# Mutating a nanobody against a staphylococcal DUF1798 protein

The target was a DUF1798 domain-containing protein from Staphylococcus.

Target sequence: MTERPFQQLLADISEVESRYIAAREGQQYDFNNDIVPFVGQIDAHLTQTEQATQQFIAQRERIETLLKTLSVSCHDARTSKKQFYDQLKTIKHDIMTIMQ

Starting nanobody, numbered sequentially: QVQLQESGGGLVQAGGSLRLSCAASGTISSLALMGWYRQAPGKERELVASILGERITNYADSVKGRFTISRDNAKNTVYLQMNSLKPEDTAVYYCAVNRRYIVTPSEEYYYWGQGTQVTVSS

Co-folded model of the target and the binder:
């Protein structure tokens, strides 16, 4: 069943957003204990989606590119709010397209 | 395969400055964890500084406030600006890149440069 790895990515997106909101409110993240493990977890979850069908290869590649970027940038309060949420919307749309 | 080429090492007096560069060949993600390590004679290799993405950095306590890591993703290059150098900073400095977001200092999980000697005279 191909939907479960993508459902995990929806949960990941929620955590990415939560981390970004906290960062803008002044939360400091520890490089070794908070940031690096989270980025690695996202990367592992993305790897689980590599078996996407030919029909959705482009969507999966865009999800991977954007989610990897957001998993890092959500920890930086200087990340543009507009750019962050535009990219988040794009990822959500692509995931919902695949899961239809 | 990734190959790393360090430059900018040399001999400098205490209190001086040096800027190290590390150019990477091959394909490296702009999100790769990149860093500088150093090893003095008779000591273990130790982390000096790491950078994730463009702006998320980490420093060894011994260099905080004196050293600055940065990267230019368009050039696949990472830099280490070393100010207020001390004789204790004398070491071979190695550039490293980790393609899998692995935190451990294991050489098996990093691509490493050949090293560049930094010598700080008293």
């Amino acid at each position: 069943m191909t939907e479960r790895p993508f459902q995990q990515l929806l949960a990941d997106i929620s955590e990415v957003e939560s981390r970004y909101i906290a960062a803008r409110e002044g939360q400091q993240y520890d490089f070794n204990n908070d940031i690096v493990p989270f980025v690695g977890q996202i990367d592992a979850h993305l790897t689980q989606t590599e078996q996407a069908t030919q029909q959705f290869i482009a969507q999966r590649e865009r999800i991977e590119t954007l989610l990897k970027t957001l998993s890092v940038s959500c920890h930086d309060a200087r990340t543009s709010k507009k750019q962050f949420y535009d990219q988040l919307k794009t990822i959500k749309h692509d995931i919902m397209t695949i899961m239809q | 395969q990734v190959q790393l080429q360090e430059s900018g090492g040399g001999l400098v007096q205490a209190g001086g400055s040096l800027r190290l560069s590390c150019a990477a060949s091959g394909t490296i993600s702009s999100l790769a964890l990149m860093g500088w390590y150093r090893q003095a004679p008779g000591k273990e290799r130790e982390l000096v500084a790491s950078i994730l993405g463009e702006r998320i950095t980490n420093y060894a306590d011994s260099v905080k406030g004196r050293f600055t890591i940065s990267r230019d993703n368009a050039k696949n290059t990472v830099y280490l600006q070393m100010n207020s150098l001390k004789p204790e900073d004398t070491a071979v400095y190695y550039c490293a890149v980790n393609r899998r977001y692995i935190v451990t200092p294991s050489e098996e999980y990093y691509y490493w440069g050949q090293g560049t000697q930094v010598t700080v005279s008293s």

All structures and binding effects here were computed, and none were measured.

1. What L33F+S50D+G53M+I56S did, basically, was cut predicted binding sharply. Nanobody L33, S50 and I56 had all rested against target F31, with I56 also reaching I35 and V72, but the mutant could not be placed reliably. Putting a charge beside that aromatic ring while shrinking I56 may have spoiled a hydrophobic patch. The starting design remained the baseline.

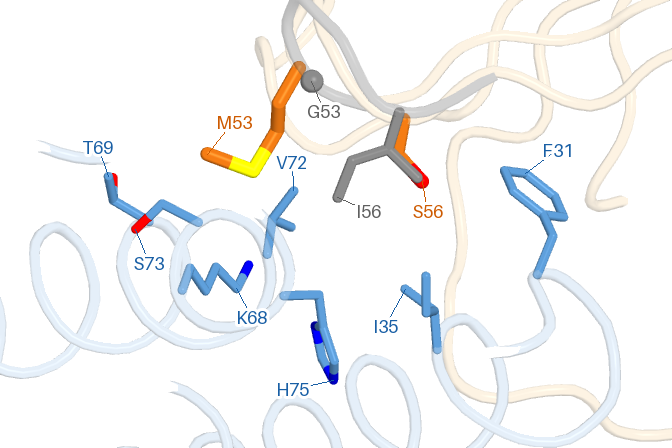
I56S and G53M overlaid on the earlier pose near target F31, I35 and V72, with old side chains gray, new ones orange and target residues blue. Only one of the repeated predictions is pictured each time, with dashes for its possible hydrogen bonds; the text goes by what most predictions agree on, which may be fewer bonds.

2. With L33I+Y101F+I102L, predicted binding improved over the baseline. In CDR1, residue 33 moved from target F31 to V36. In CDR3, residue 101 kept target V39 and traded D43 for G40, while L102 gained a hold on D43 and A44 that isoleucine had lacked. Nanobody L31, I56 and V103 lost contact with target T69, V72 and V36, respectively. Dropping the tyrosine hydroxyl may have suited this nonpolar stretch of helix, though no mutation was tested alone. All three were carried forward.

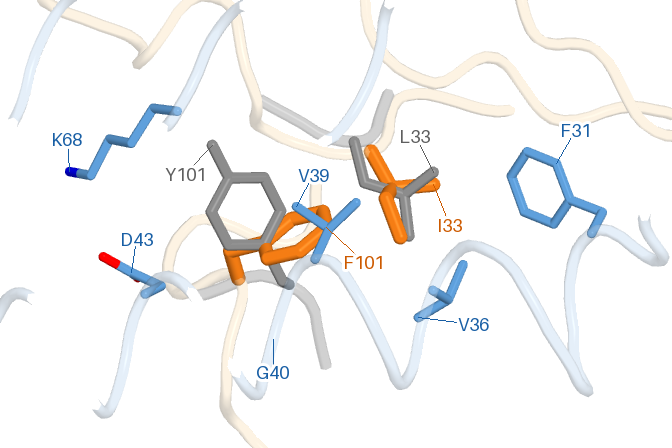
Y101F and L33I near target F31, V36, V39 and G40.

3. The L52T+F101P+L102T design, set against the new baseline, was a much weaker predicted binder. Nanobody L52 had touched target F31 and V72, while F101 and L102 lay along the helix from V39 to A44. The smaller replacements offered less hydrophobic surface, which could explain why no dependable complex emerged.

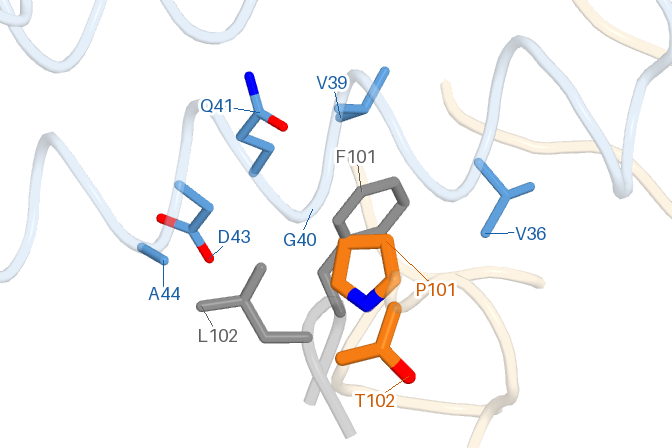
F101P and L102T overlaid on the earlier pose near target V39, G40, D43 and A44.

4. L31Q+I56Y+F101W+L102H brought a steep drop in predicted binding and left the nanobody's position uncertain. Its L31 had leaned on target K68, I56 on F31 and I35, and F101 on V39 and G40. Larger rings may have crowded these sites, while glutamine and histidine made two leucine contacts more polar.

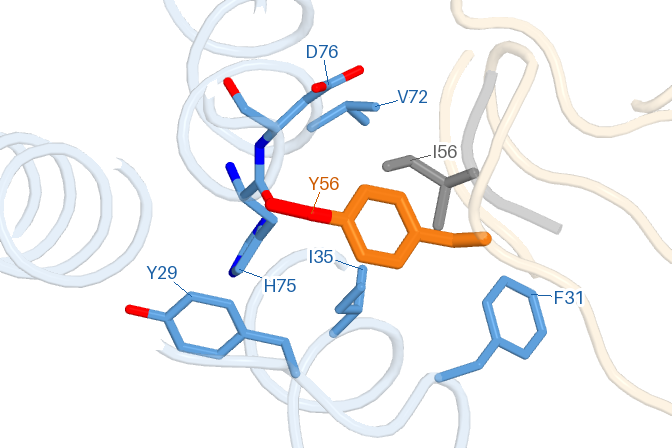
I56Y near target F31, I35 and V72.

5. For S50K+L52Q+R55K+I56V, predicted binding deteriorated badly, with no trustworthy arrangement to inspect. In CDR2, R55 had formed a salt bridge with target D76, and the other three had clustered around target F31. Lysine preserved the charge at 55, but a charge at 50 and an amide at 52 probably made poor neighbors for the ring.

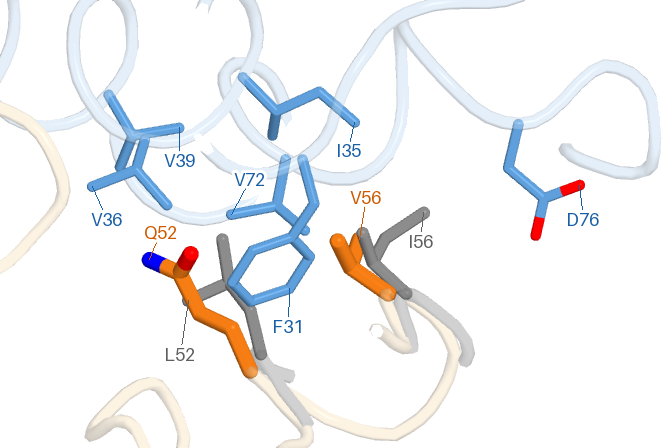
L52Q and I56V overlaid on the earlier pose near target F31, I35 and V72.

6. The R55M+T57D+F101Y design was predicted to bind far more weakly than the baseline. Nanobody M55 still touched target D76, but lost the salt bridge and the contact with R78. Residue 57 only grazed target F31, before and after, and Y101 kept G40 but lost V39. Nanobody I56 regained target V72. Those losses plausibly outweighed both that gain and any relief from removing a positive charge beside R78.

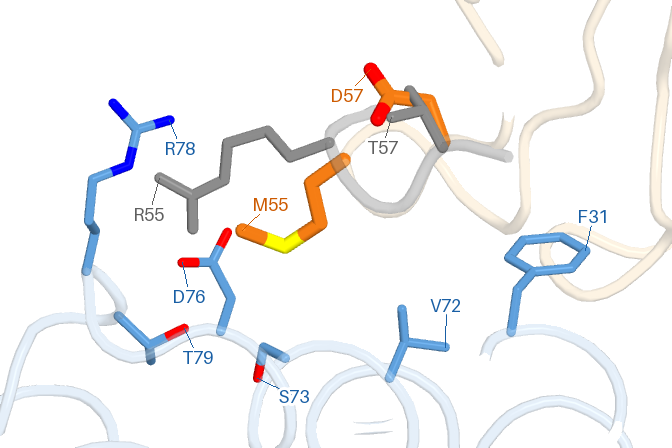
R55M and T57D near target F31, D76 and R78.

7. L31D+L52P+R55Y+T57L greatly reduced predicted binding, and the complex became too uncertain to read. Aspartate might have paired with target K68, which nanobody L31 had touched. However, tyrosine could not reproduce the salt bridge to target D76, and proline may have distorted CDR2 where it met target F31 and V72.

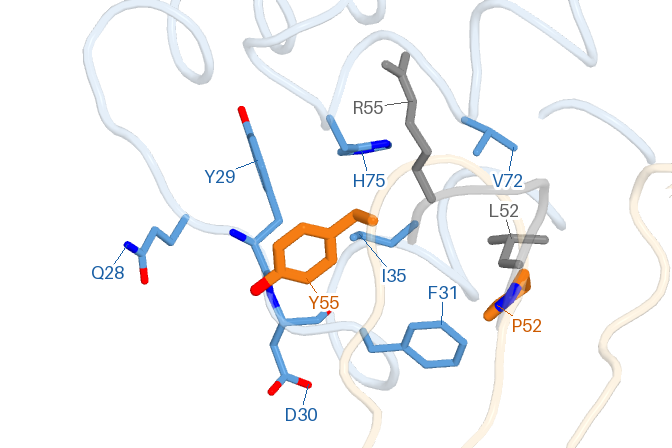
R55Y and L52P overlaid on the earlier pose near target F31, I35 and V72.

8. Under I33L+R55N+L102I+P105R, predicted binding fell far below the baseline, without a credible bound structure. Two mutations restored starting residues where the baseline had touched target V36, D43 and A44, and nanobody P105 had no consistent partner. Losing the charge that paired with target D76 was one possible cause.

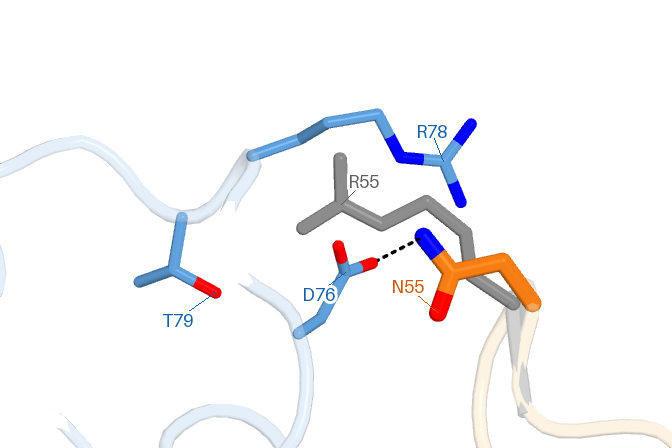
R55N near target D76, R78 and T79.

9. The L52Y+R55Y+L102Y design was a far poorer predicted binder, with no settled placement. Tyrosines replaced the leucines that met target F31 and V72 on one side and D43 and A44 on the other, plus the arginine paired with D76. Rigid rings may have fitted badly, and none supplied a positive charge.

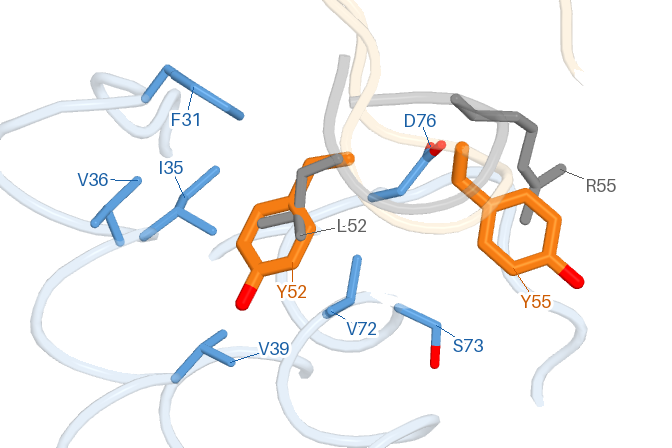
L52Y and R55Y near target F31, V72 and D76.

10. What S50G+L52F+I56R did was lower predicted binding drastically. All three original side chains had touched target F31, and the mutant's contacts could not be established. Nanobody R55 was untouched, so disturbing the packing around F31 appeared sufficient to undo the interface.

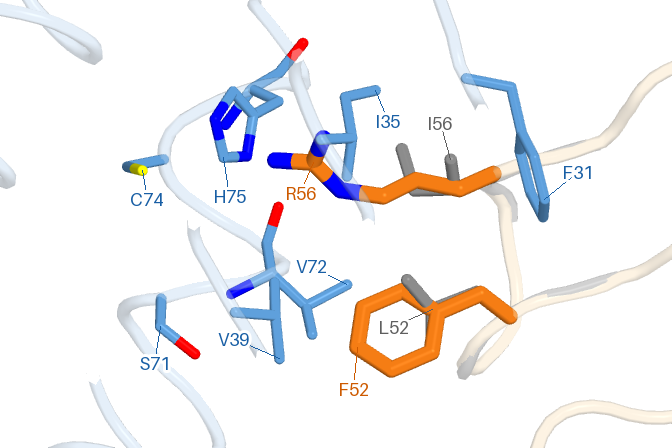
I56R and L52F overlaid on the earlier pose near target F31, I35 and V72.

11. With L52H+F101M+L102Y, predicted binding worsened greatly and no reliable fit was found. Histidine brought polarity to the site between target F31 and V72, while flexible methionine replaced the flat ring over V39 and G40. Either could have hurt, as could the bulkier residue at 102.

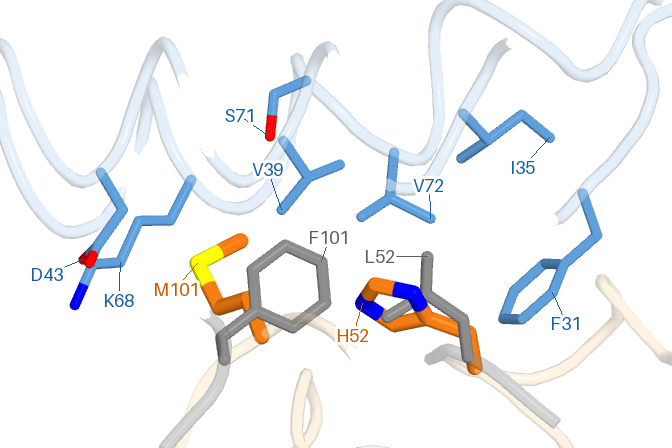
L52H and F101M near target F31, V39 and V72.

12. The L31E+I33T+R55Y design came out much weaker than the baseline in predicted binding, its docking unresolved. It made the CDR1 residues touching target K68 and V36 more polar and removed the salt bridge to D76. Any attraction between the new glutamate and K68 apparently could not compensate.

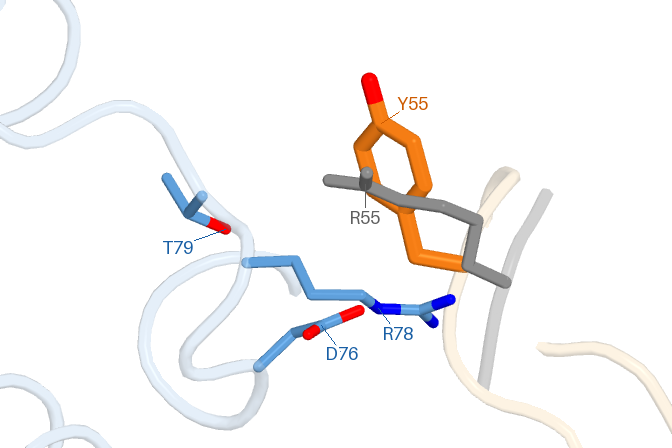
R55Y near target D76, R78 and T79.

13. S30Y+R99E+T104S+E108S boosted predicted binding. Nanobody S30 had lacked a regular partner, whereas Y30 lay against target T69 and V72. Nanobody L31 also gained target D43, and I56 regained V72. The three CDR3 positions had no lasting target contact before or after, so any contribution from them was presumably indirect. This became the baseline.

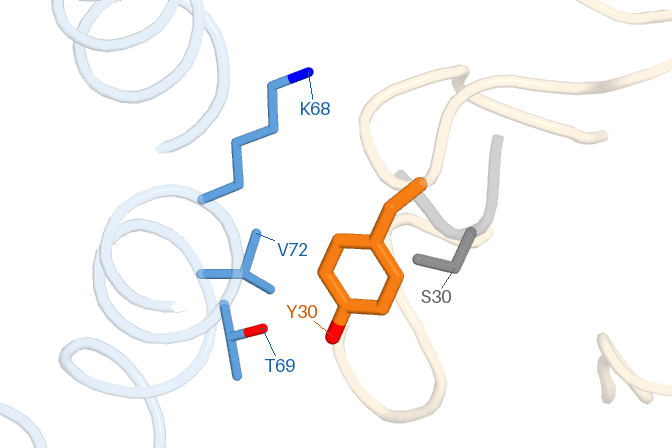
S30Y near target K68, T69 and V72.

14. For Y30V+G53R+T57L, predicted binding declined steeply, leaving no interpretable complex. Valine replaced the ring against target T69 and V72, while nanobody G53 and T57 had only brushed target V72 and F31, respectively. A long, charged arginine may have found no room where glycine had been.

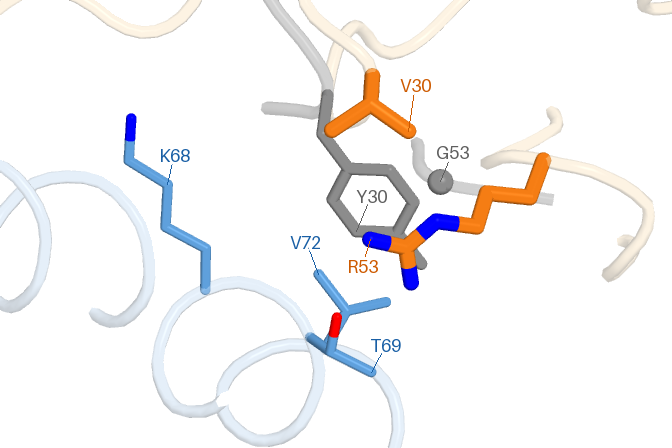
G53R and Y30V near target K68, T69 and V72.

15. The L52F+R100G+F101V design was expected to bind far less well than the baseline, and its position was unclear. It enlarged the side chain against target F31 and V72, removed the one touching V36, and shrank the one over V39 and G40. Crowding in CDR2 and lost coverage in CDR3 were both plausible.

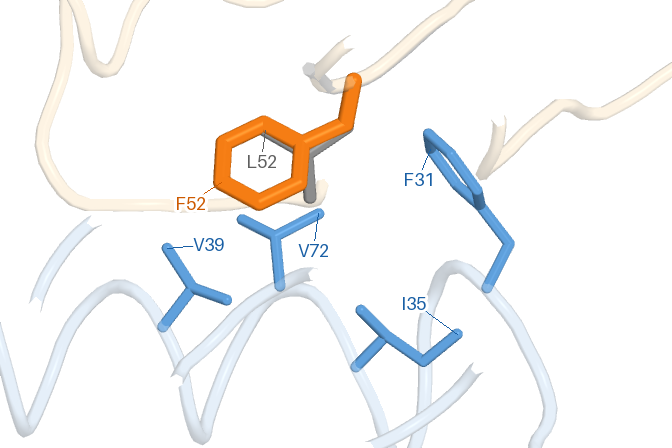
L52F overlaid on the earlier pose near target F31, I35, V39 and V72.

16. What Y30S+R100S+Y109N did was raise predicted binding. Back to serine, nanobody residue 30 gave up target T69 and V72 and merely skimmed K68. Residue 100 lost target V36, and 109 had no stable contact in either form. These contacts did not explain the gain, but they showed that Y30 and R100 were dispensable in this combination. All three mutations entered the baseline.

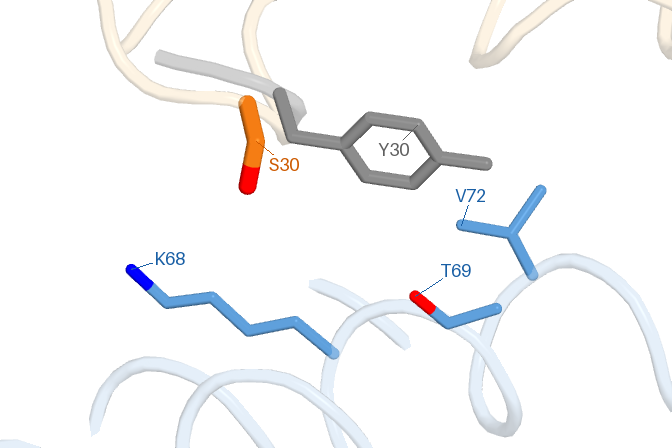
Y30S near target K68, T69 and V72.

17. With I33V+L52I+I56R+N58D, predicted binding dropped heavily and no convincing complex formed. All four baseline residues had touched target F31. The first two mutations were conservative, but the others introduced charges beside the ring, a likely cost at a hydrophobic site.

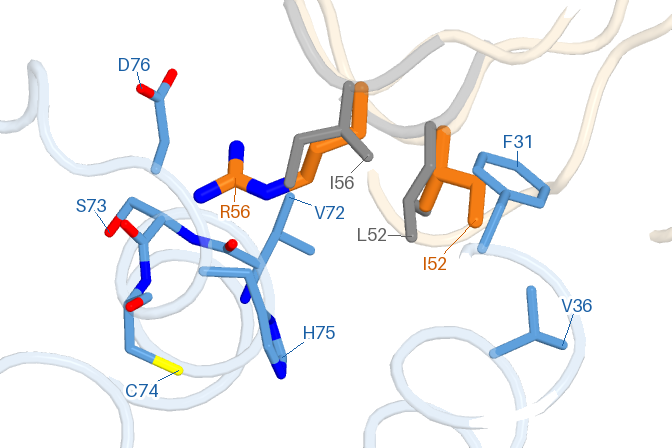
I56R and L52I overlaid on the earlier pose near target F31, V36 and V72.

18. The S29V+I33E+L52Q+I56M design was a much weaker predicted binder, with no dependable geometry. Nanobody S29 had hardly reached target K68, but I33 had touched F31 and V36, and L52 had touched F31 and V72. Glutamate and glutamine probably suited those greasy surfaces poorly, whatever methionine did at 56.

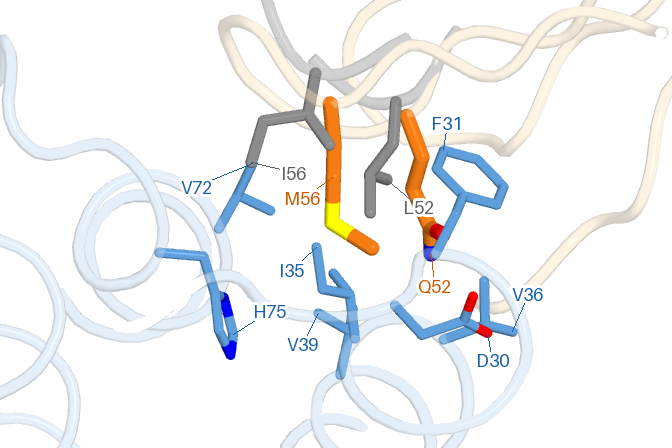
I56M and L52Q overlaid on the earlier pose near target F31, I35 and V72.

19. S30A+S50I+L52F reduced predicted binding by a wide margin, and the nanobody could not be positioned with certainty. Its S30 had only a glancing contact with target K68, while S50 and L52 sat against F31. Both replacements there were hydrophobic but larger, suggesting that space mattered as well as chemistry.

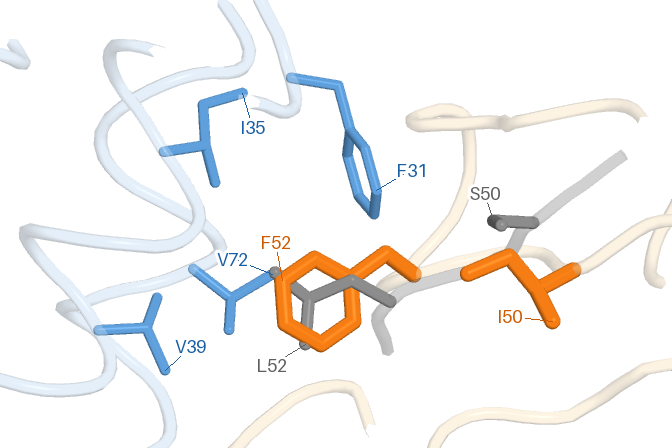
L52F and S50I near target F31, I35 and V72.

The best design was the sixteenth, with a confidently modelled interface and far better predicted binding than the start. It carried L33I+R99E+R100S+Y101F+I102L+T104S+E108S+Y109N.

Final sequence: QVQLQESGGGLVQAGGSLRLSCAASGTISSLAIMGWYRQAPGKERELVASILGERITNYADSVKGRFTISRDNAKNTVYLQMNSLKPEDTAVYYCAVNESFLVSPSESNYYWGQGTQVTVSS

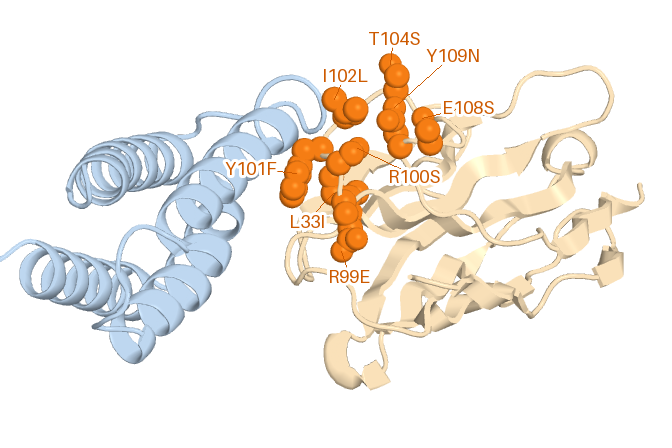
The whole final complex, with the target pale blue, the nanobody pale orange and side chains that differ from the start as orange spheres.

The predictions favored a snug, uncharged surround for target F31, supplied by nanobody I33, S50, L52, I56 and N58. That meant aliphatic side chains at 33, 52 and 56, which also reached target V36, V72 and I35, respectively, and modest polar ones at 50 and 58. At the edge, they favored R55 paired with target D76, despite nearby R78.

Along the target helix, they favored hydrophobic coverage: nanobody F101 over V36, V39, G40 and D43, L31 against V39, D43 and K68, and V103 against N32 and V36. Nanobody L102 was retained but was not among the final design's main contacts.

Because mutations always came in groups, these preferences remain inferences. The predictions argued against adding charge or bulk around target F31 and against replacing nanobody L52, I56, R55 or F101, while peripheral positions such as 30 and 100 left more freedom.